A glutamate on one of the target's helices held the attention of the nanobody's CDR2 loop, which had gathered around it in the starting model. The target was the N-terminal MTTase domain of RimO, the ribosomal protein uS12 methylthiotransferase, from Trichormus variabilis.

Target sequence: PTIAISHLGCEKNRIDTEHMLGLLVKAGYGVDTNEELADYVIVNTCSFIESAREESVKTLVELAEANKKIVITGCMAQHFQTQLLEELPEAVAVVGTGDYHKIVNVIERAEQ

Starting nanobody: QVQLVESGGGLVQAGGSLRLSCAASGFISDISLTHWYRQAPGKEREWVAAILSRSGETHYADSVKGRFTISRDNAKNTVYLQMNSLKPEDTAVYYCNVLDFGFGRPGYSYWGQGTQVTVSS

Computed backbone of the complex, before any changes:
Amino acid sequence: PTIAISHLGCEKNRIDTEHMLGLLVKAGYGVDTNEELADYVIVNTCSFIESAREESVKTLVELAEANKKIVITGCMAQHFQTQLLEELPEAVAVVGTGDYHKIVNVIERAEQ
Amino acid sequence: QVQLVESGGGLVQAGGSLRLSCAASGFISDISLTHWYRQAPGKEREWVAAILSRSGETHYADSVKGRFTISRDNAKNTVYLQMNSLKPEDTAVYYCNVLDFGFGRPGYSYWGQGTQVTVSS
Repeated sequence: PTIAISHLGCEKNRIDTEHMLGLLVKAGYGVDTNEELADYVIVNTCSFIESAREESVKTLVELAEANKKIVITGCMAQHFQTQLLEELPEAVAVVGTGDYHKIVNVIERAEQ
Repeated sequence: QVQLVESGGGLVQAGGSLRLSCAASGFISDISLTHWYRQAPGKEREWVAAILSRSGETHYADSVKGRFTISRDNAKNTVYLQMNSLKPEDTAVYYCNVLDFGFGRPGYSYWGQGTQVTVSS
């Protein structure tokens, strides 16, 4: 399957995003920038400043309206955790900042 | 705008070596990765290798492990593919692709024009 990443995080999240890219490539997943053709979109969110939080929410809503399978990571994922799954049925997983190393397992489970 | 230019392809005998270059003209963020792909006539494009910009971590397709090495020269903004122990089945047009996620949504995807590698038996 093909995975797109939307990096909306702060500087600290950049290292985490690159680490997830490496894990996905190592596991044999296709990584691409084309969200329309991707099977999953990982959204690396930020809640540190108001404008970044607003952009993260807007992105999640847009992807949900496009019926994409969403994996939510980053600061919003860490802060709101499973509450996000109740608010966004299109979210197949929420991965906190301490758990980005599990990204491959999360996607494997979503594929059954 | 980033442009990628591949070079280093050519005709080589089986068992030989070539080094491909992918030179970028412009800024590429540290949340990016460079792939090499190849496409033989009548076949689908095949992934070959990847390198991550920040960590320098590398990954290879099984068909090229131990024979090909991807590397990056940050000073020259260039990614290399060292191809050793070449086989006729390595014959293809080789493309570099940069995916850059560092400028928000959407990310950017850049492709080079390709460079031909022909391995004779």

All structures and binding outcomes here came from computation, and none was measured. Residues were numbered sequentially along each chain, without an antibody numbering scheme.

That glutamate was Glu18, met by the binder's Leu52, Arg54 and Ser55. In CDR1, Asp30 paired with target Arg14, and Ile31 lay against target His7, Arg14 and Thr17. In CDR3, Phe101 covered target Ile5, Leu21 and the loop from Val31 to Thr33, while Arg105 formed salt bridges with target Glu35 and Glu62. Each round made replacements in the best design so far, the incumbent.

## Round 1

D30G, L52F, R54L and F101Y together were strongly disfavored by the calculation. The variant could not be placed reliably on the target, so it had no contacts to inspect. It had given up the charge facing target Arg14 and altered side chains beside target Glu18 and Leu21, but the blame could not be divided.

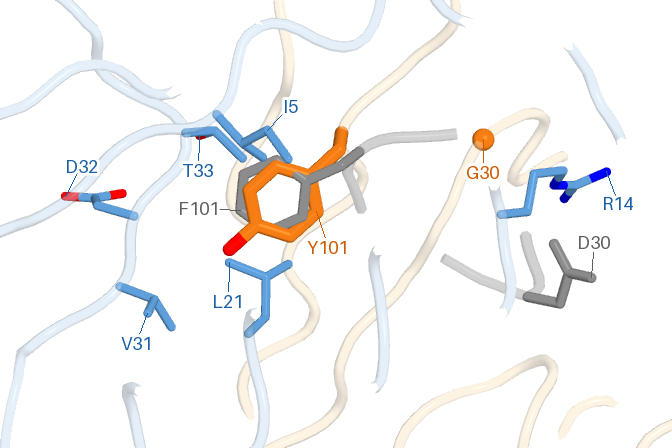
F101Y and D30G near target Arg14, Leu21 and Asp32, with old side chains in gray, new ones in orange and target residues in blue. Throughout, dashed lines are the polar contacts of just the one model drawn; the description keeps to bonds found in a majority of the models.

## Round 2

P106N was predicted to bind more tightly, and became the incumbent. The binder's proline had made no lasting contact. Asparagine rested against target Glu35 and hydrogen-bonded with it, including to its backbone. Proline has neither a backbone NH nor a polar side chain, so the new bonding capacity probably outweighed the hydrogen bond lost between binder Gly102 and target Arg14.

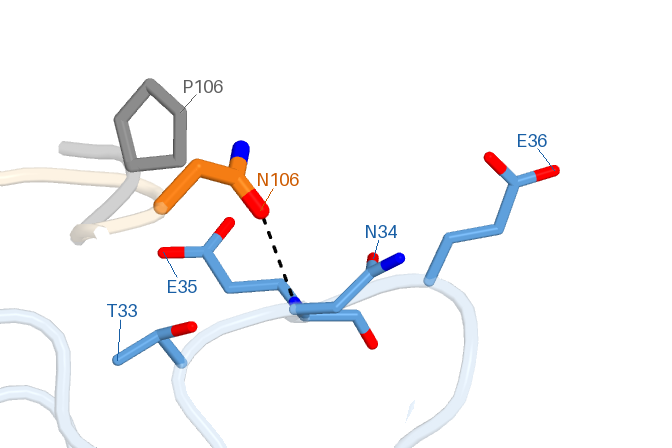
P106N beside target Thr33, Asn34, Glu35 and Glu36.

## Round 3

I31F brought a large predicted loss. In CDR1, the ring kept isoleucine's contacts with target His7, Arg14 and Thr17 and also reached Glu18. Elsewhere, binder Arg54 traded target Ile15 for a salt bridge with Glu11, and binder Leu33 lost target Leu21. The extra bulk may have displaced its neighbors, though the contacts hardly explained so steep a fall.

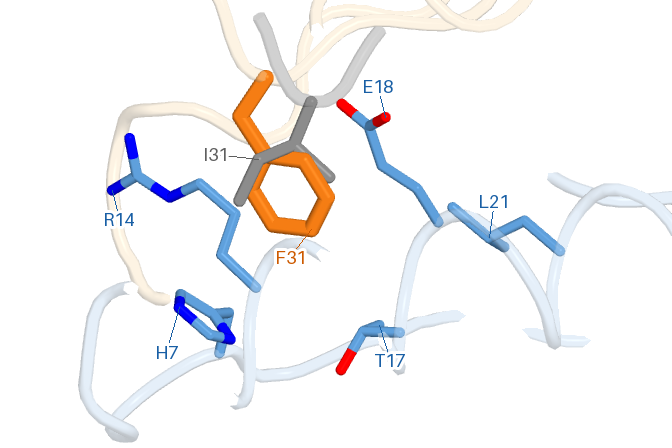
I31F among target His7, Arg14, Thr17, Glu18 and Leu21.

## Round 4

With L99Q, G104R and Y108K, all in CDR3, predicted affinity rose, and the trio was carried forward. Gly104 had only grazed the target. Arginine there formed a salt bridge with target Glu55, lay along Leu8, and hydrogen-bonded with the stretch from Ser6 to Leu8.

Binder Gln99 kept leucine's contacts and added a hydrogen bond to the backbone of target Val31, while position 108 stayed peripheral. A long cation reaching an acidic helix was an attractive explanation, but no replacement was tested alone.

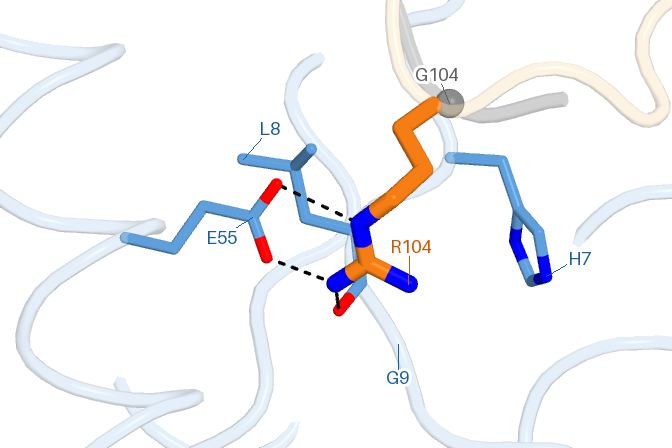
G104R with target His7, Leu8, Gly9 and Glu55.

## Round 5

The predicted effect of L33F, H59E and R105H was strongly negative, and no dependable complex emerged. In the incumbent, Leu33 had touched target Leu21, and His59 had touched target Val25 and Lys26. Histidine at 105, shorter than arginine and mostly neutral, was unlikely to preserve the salt bridges to target Glu35 and Glu62, though that was only one possible cause.

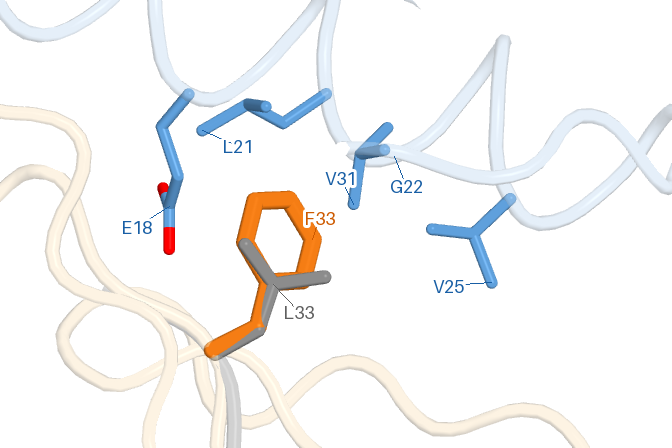
L33F, superimposed on the incumbent's pose, near target Leu21, Gly22 and Val25.

## Round 6

Predicted affinity fell sharply with I31V, S55R and F101K. The binding position became uncertain, leaving only the old contacts to reason from. Lysine put a charge where binder Phe101 had covered target Leu21 and Val31, plausibly a poor match for those greasy side chains. The binder had also shrunk at 31 and grown considerably at 55, next to target Glu18.

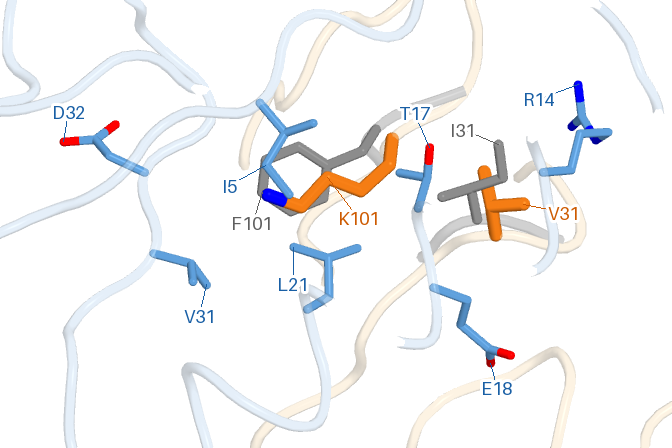
F101K and I31V, overlaid on the incumbent's pose, near target Arg14, Leu21 and Val31.

## Round 7

The variant carrying F103Y, R105Y and N106K was predicted to bind more weakly. Binder Tyr105 still touched target Thr59 and gained a backbone hydrogen bond to Ser6, but the salt bridges to Glu35 and Glu62 were gone. Binder Lys106 moved to target Asn34, abandoning asparagine's bonds to Glu35, while position 103 remained marginal. Releasing Glu35 from both sides probably contributed.

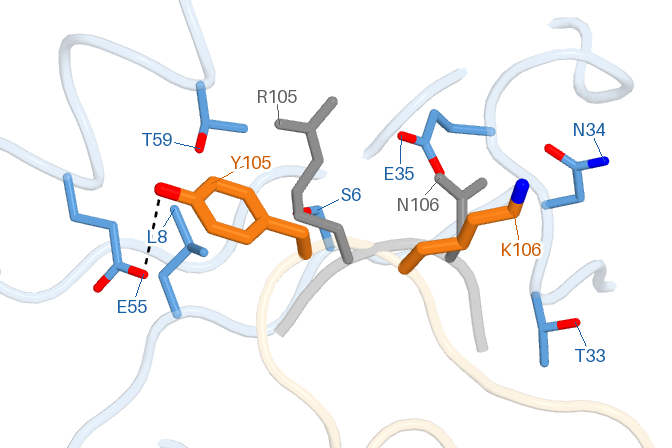
R105Y and N106K around target Ser6, Asn34, Glu35 and Thr59.

## Round 8

F101V, N106D and G107R produced a heavy predicted loss, with no trustworthy pose. Each had a conceivable cost. Valine offered less surface to target Leu21, aspartate brought a like charge toward target Glu35, and arginine added bulk where binder Gly107 had bonded backbone to backbone with target Thr33.

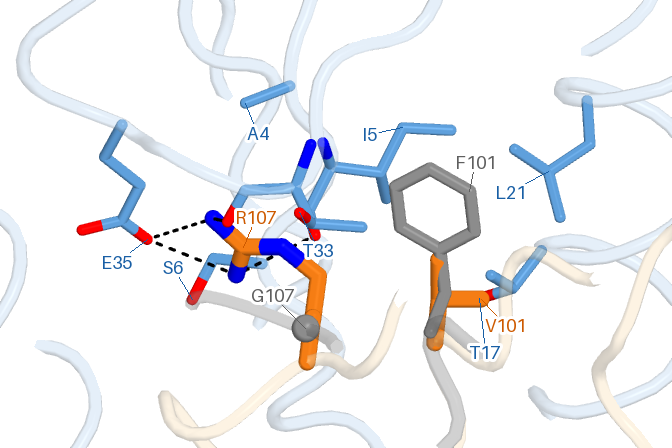
F101V and G107R near target Ile5, Leu21, Thr33 and Glu35.

## Round 9

The calculation strongly disfavored D100A, F101W and K108S, and settled on no clear binding arrangement. The binder's Asp100 and Lys108 had only brushed target Thr33, so suspicion fell on tryptophan being too large for Phe101's place beside target Leu21. However, Asp100 could have helped shape CDR3 without much contact of its own.

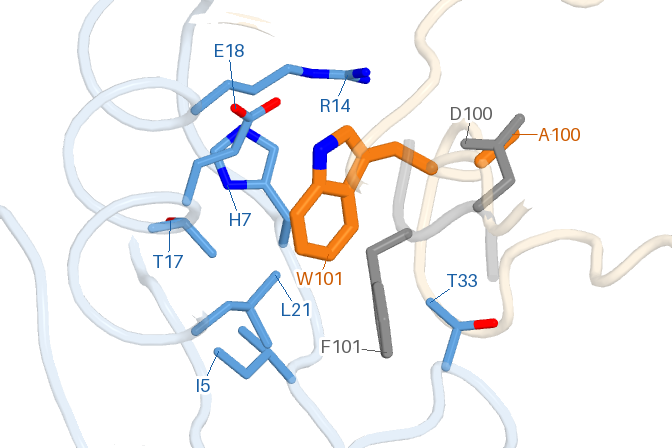
F101W and D100A near target Ile5, Thr17, Leu21 and Thr33.

## Round 10

For S53N, R54F and R104L, the predicted effect was negative and large. In CDR2, Phe54 kept arginine's contacts with target Ile15 and Glu18, and Asn53 added a backbone hydrogen bond to Glu18. The visible damage was in CDR3. Leu104 retained only the backbone bond with target His7, losing Glu55 and Leu8, and binder Asn106 let go of target Glu35. This suggested that Arg104 had helped anchor the loop.

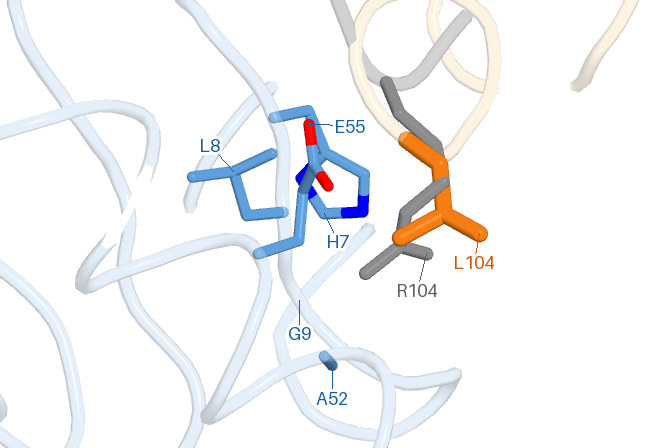
R104L beside target His7, Leu8, Ala52 and Glu55.

## Round 11

I31T, L33I, R54P and R105Q were predicted to bind far more weakly as a set. Without a reliable complex, the reasons were conjecture. Glutamine could not reproduce binder Arg105's salt bridges, and proline removed a backbone NH where CDR2 had bonded to target Glu18. Both CDR1 replacements also reshaped nonpolar contacts with the same helix.

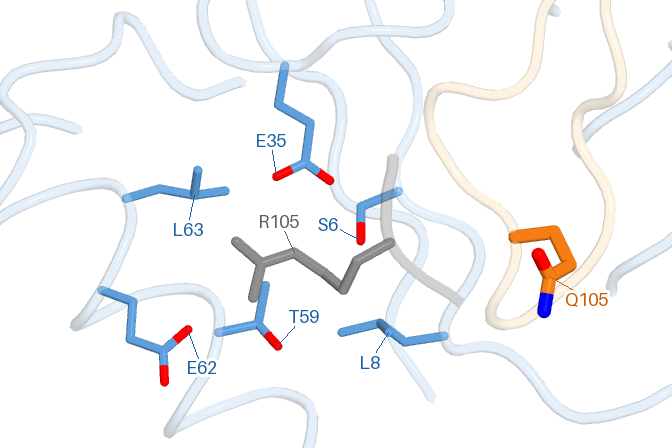
R105Q, placed on the incumbent's pose, near target Glu35, Thr59 and Glu62.

## Round 12

R54L alone left predicted affinity essentially unchanged, and was not adopted. Leucine lay against target Ile15 and Glu18 as arginine had, and kept the backbone hydrogen bond to Glu18. Binder Leu52 gained target Leu21, and binder Ser55 another bond to Glu18, without a net benefit. Despite the nearby acid, position 54 apparently did not need its charge.

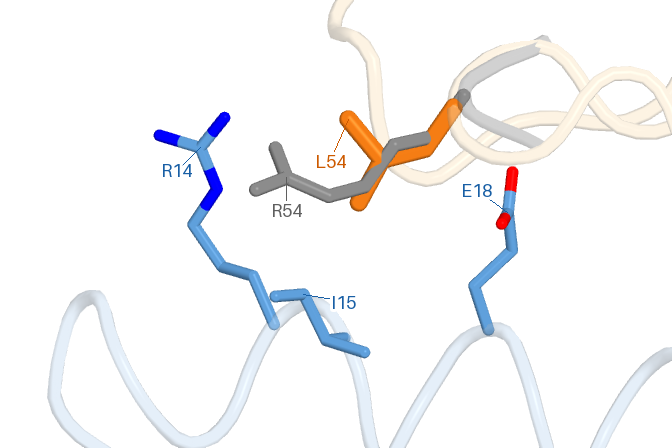
R54L against target Arg14, Ile15 and Glu18.

## Round 13

I31F, now in the incumbent from round 4, gave a predicted loss. Again the ring added target Glu18 to isoleucine's contacts, and again binder Phe101 lost target Asp32. That repetition hinted that Phe31 disturbed the seating of Phe101, and showed that a wider contact surface need not score better.

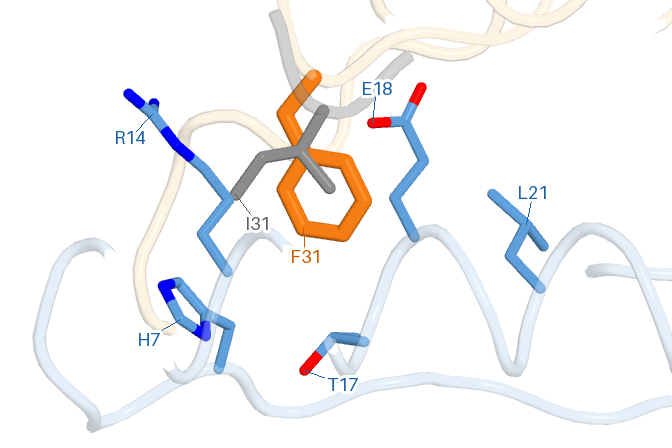
I31F next to target His7, Arg14, Thr17, Glu18 and Leu21.

## Round 14

Combining D30H, I31F, R54L and F101Y yielded a predicted gain and a new incumbent. Binder His30 gave up aspartate's salt bridge to target Arg14, a residue that Phe31 and Leu54 both touched. Phe31 once more reached target Glu18. Tyr101 stayed against target Leu21 and Thr33, left Val31, and hydrogen-bonded to the backbone of Asp32.

That bond may have compensated for the contact lost whenever I31F came alone, though neither F101Y nor D30H was isolated. Context evidently mattered: I31F had been disfavored by itself, R54L had been neutral, and F101Y had been part of the predicted loss in round 1.

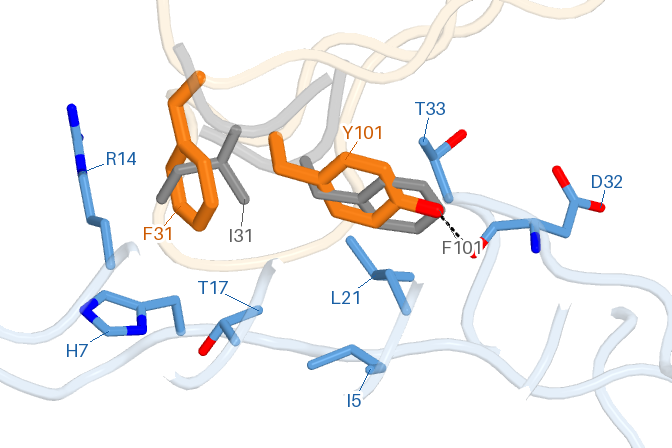
F101Y and I31F with target Arg14, Thr17, Leu21, Asp32 and Thr33.

## Round 15

Predicted affinity fell with S53D, E57R, R104N and N106Y. Binder Asn104 made no consistent contact where arginine had held target Leu8 and Glu55. Tyr106 leaned on target Ser6 and Glu35 but lacked asparagine's hydrogen bond, and Tyr101 lost its bond to target Asp32. The contacts at binder positions 53 and 57 changed little, so the loosened CDR3 was the likelier cause.

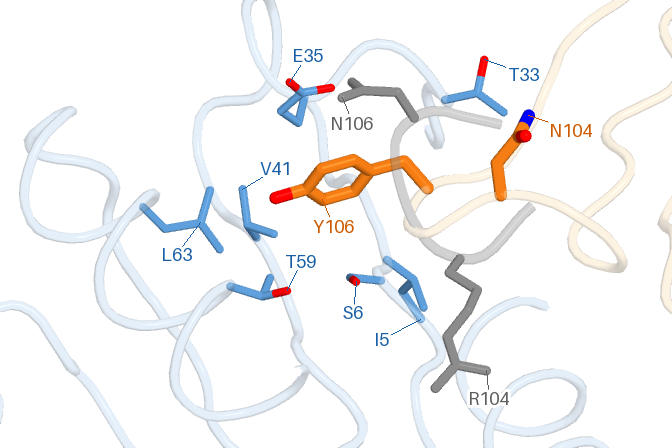
N106Y and R104N near target Ser6, Thr33, Glu35 and Thr59.

## Round 16

Y101H was disfavored by the calculation. Histidine kept target Thr33 but lost both Leu21 and the bond to the backbone of Asp32, and binder Gly107 lost a hydrogen bond to Thr33. Binder Phe31 and Leu33 picked up Leu21, evidently without making good the difference. The smaller, more polar ring seemed unable to span the target's helix and loop.

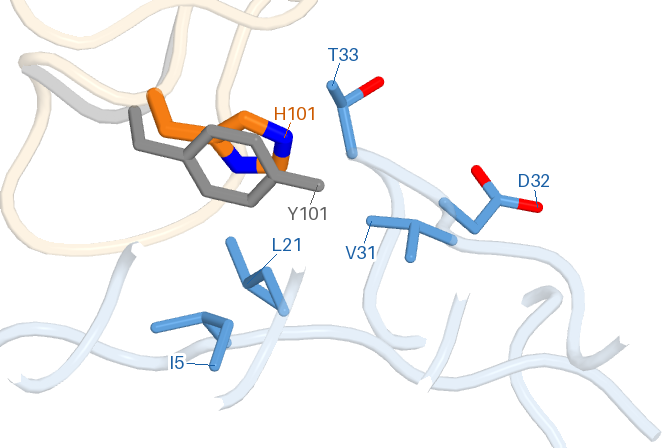
Y101H among target Ile5, Leu21, Val31, Asp32 and Thr33.

## Round 17

A large predicted loss followed F31W, L33F, D100Y and G107H, and the variant found no convincing position. Every replacement added bulk, so crowding was a reasonable guess. Binder Phe31 had already sat against the target's Glu18 helix, and Gly107 had approached target Thr33 closely enough for backbone bonding.

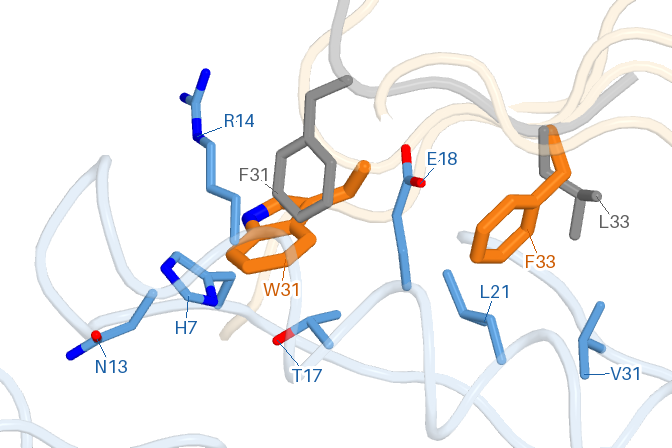
F31W and L33F, superimposed on the incumbent's pose, near target Arg14, Thr17 and Leu21.

## Round 18

L52W, L54I, Y101D and G107S sent predicted affinity steeply down. The nanobody was modelled in a different pose, with Trp52 and Ile54 leaving target Glu18 for the surface around Phe80. Binder Asp101 formed a salt bridge with target Arg53, and Ser107 only skimmed target Val57. These new contacts probably reflected a poor fit at the original site more than a useful alternative.

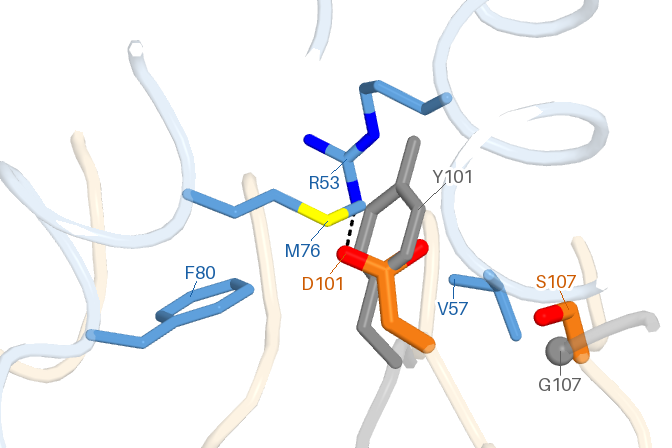
Y101D and G107S, with the old binder laid onto the variant's pose, near target Arg53, Val57 and Phe80.

## Round 19

F31I, L52Y, Y101R and R104E were strongly disfavored by the calculation, leaving no credible complex. Glutamate at binder position 104 would have faced target Glu55 with a like charge, and arginine at 101 removed the ring beside target Leu21. Either might have mattered, as might the changes in size at 31 and 52.

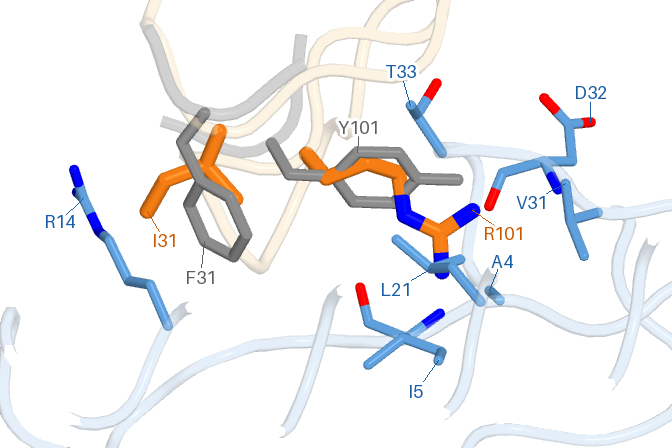
F31I and Y101R, overlaid on the incumbent's pose, near target Arg14, Leu21 and Asp32.

## What the predictions favored

The best design came from round 14. It carried D30H, I31F, R54L, L99Q, F101Y, G104R, P106N and Y108K, had a confidently modelled interface, and was predicted to bind far more tightly than the start.

Final nanobody: QVQLVESGGGLVQAGGSLRLSCAASGFISHFSLTHWYRQAPGKEREWVAAILSLSGETHYADSVKGRFTISRDNAKNTVYLQMNSLKPEDTAVYYCNVQDYGFRRNGKSYWGQGTQVTVSS

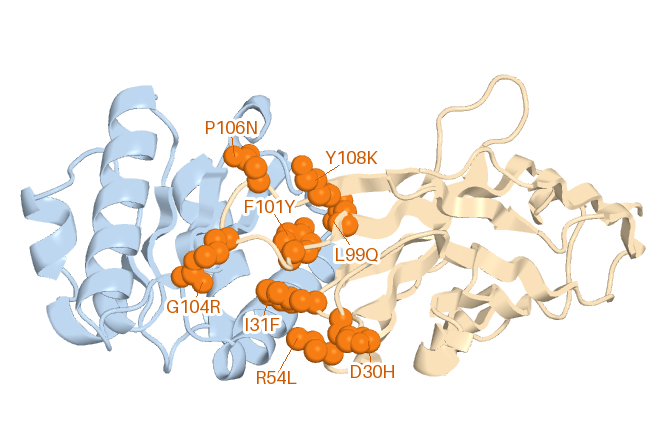
The final complex, with the target in pale blue, the binder in pale orange and side chains that differ from the start as orange spheres.

The predictions favored a CDR3 that answered the target's acids with long cations: Arg104 for Glu55, and Arg105 for Glu35 and Glu62. Around them, binder Gln99, Asn106 and Gly107 hydrogen-bonded to target Val31, Glu35 and Thr33, respectively. Binder position 101 suited phenylalanine or tyrosine, spanning target Leu21 and the neighboring loop.

At target Glu18, the favored design used CDR2 backbone bonds and Ser55, with nonpolar support from Leu52 and no need for a charge at 54. Binder position 31 took a hydrophobic side chain, with phenylalanine favored only alongside the other round 14 replacements.

The clearest things to avoid were I31F on its own and histidine at 101. Removing either CDR3 arginine, putting a charged, small or oversized residue at 101, and replacing Gly107 also accompanied predicted losses every time, although always together with other replacements.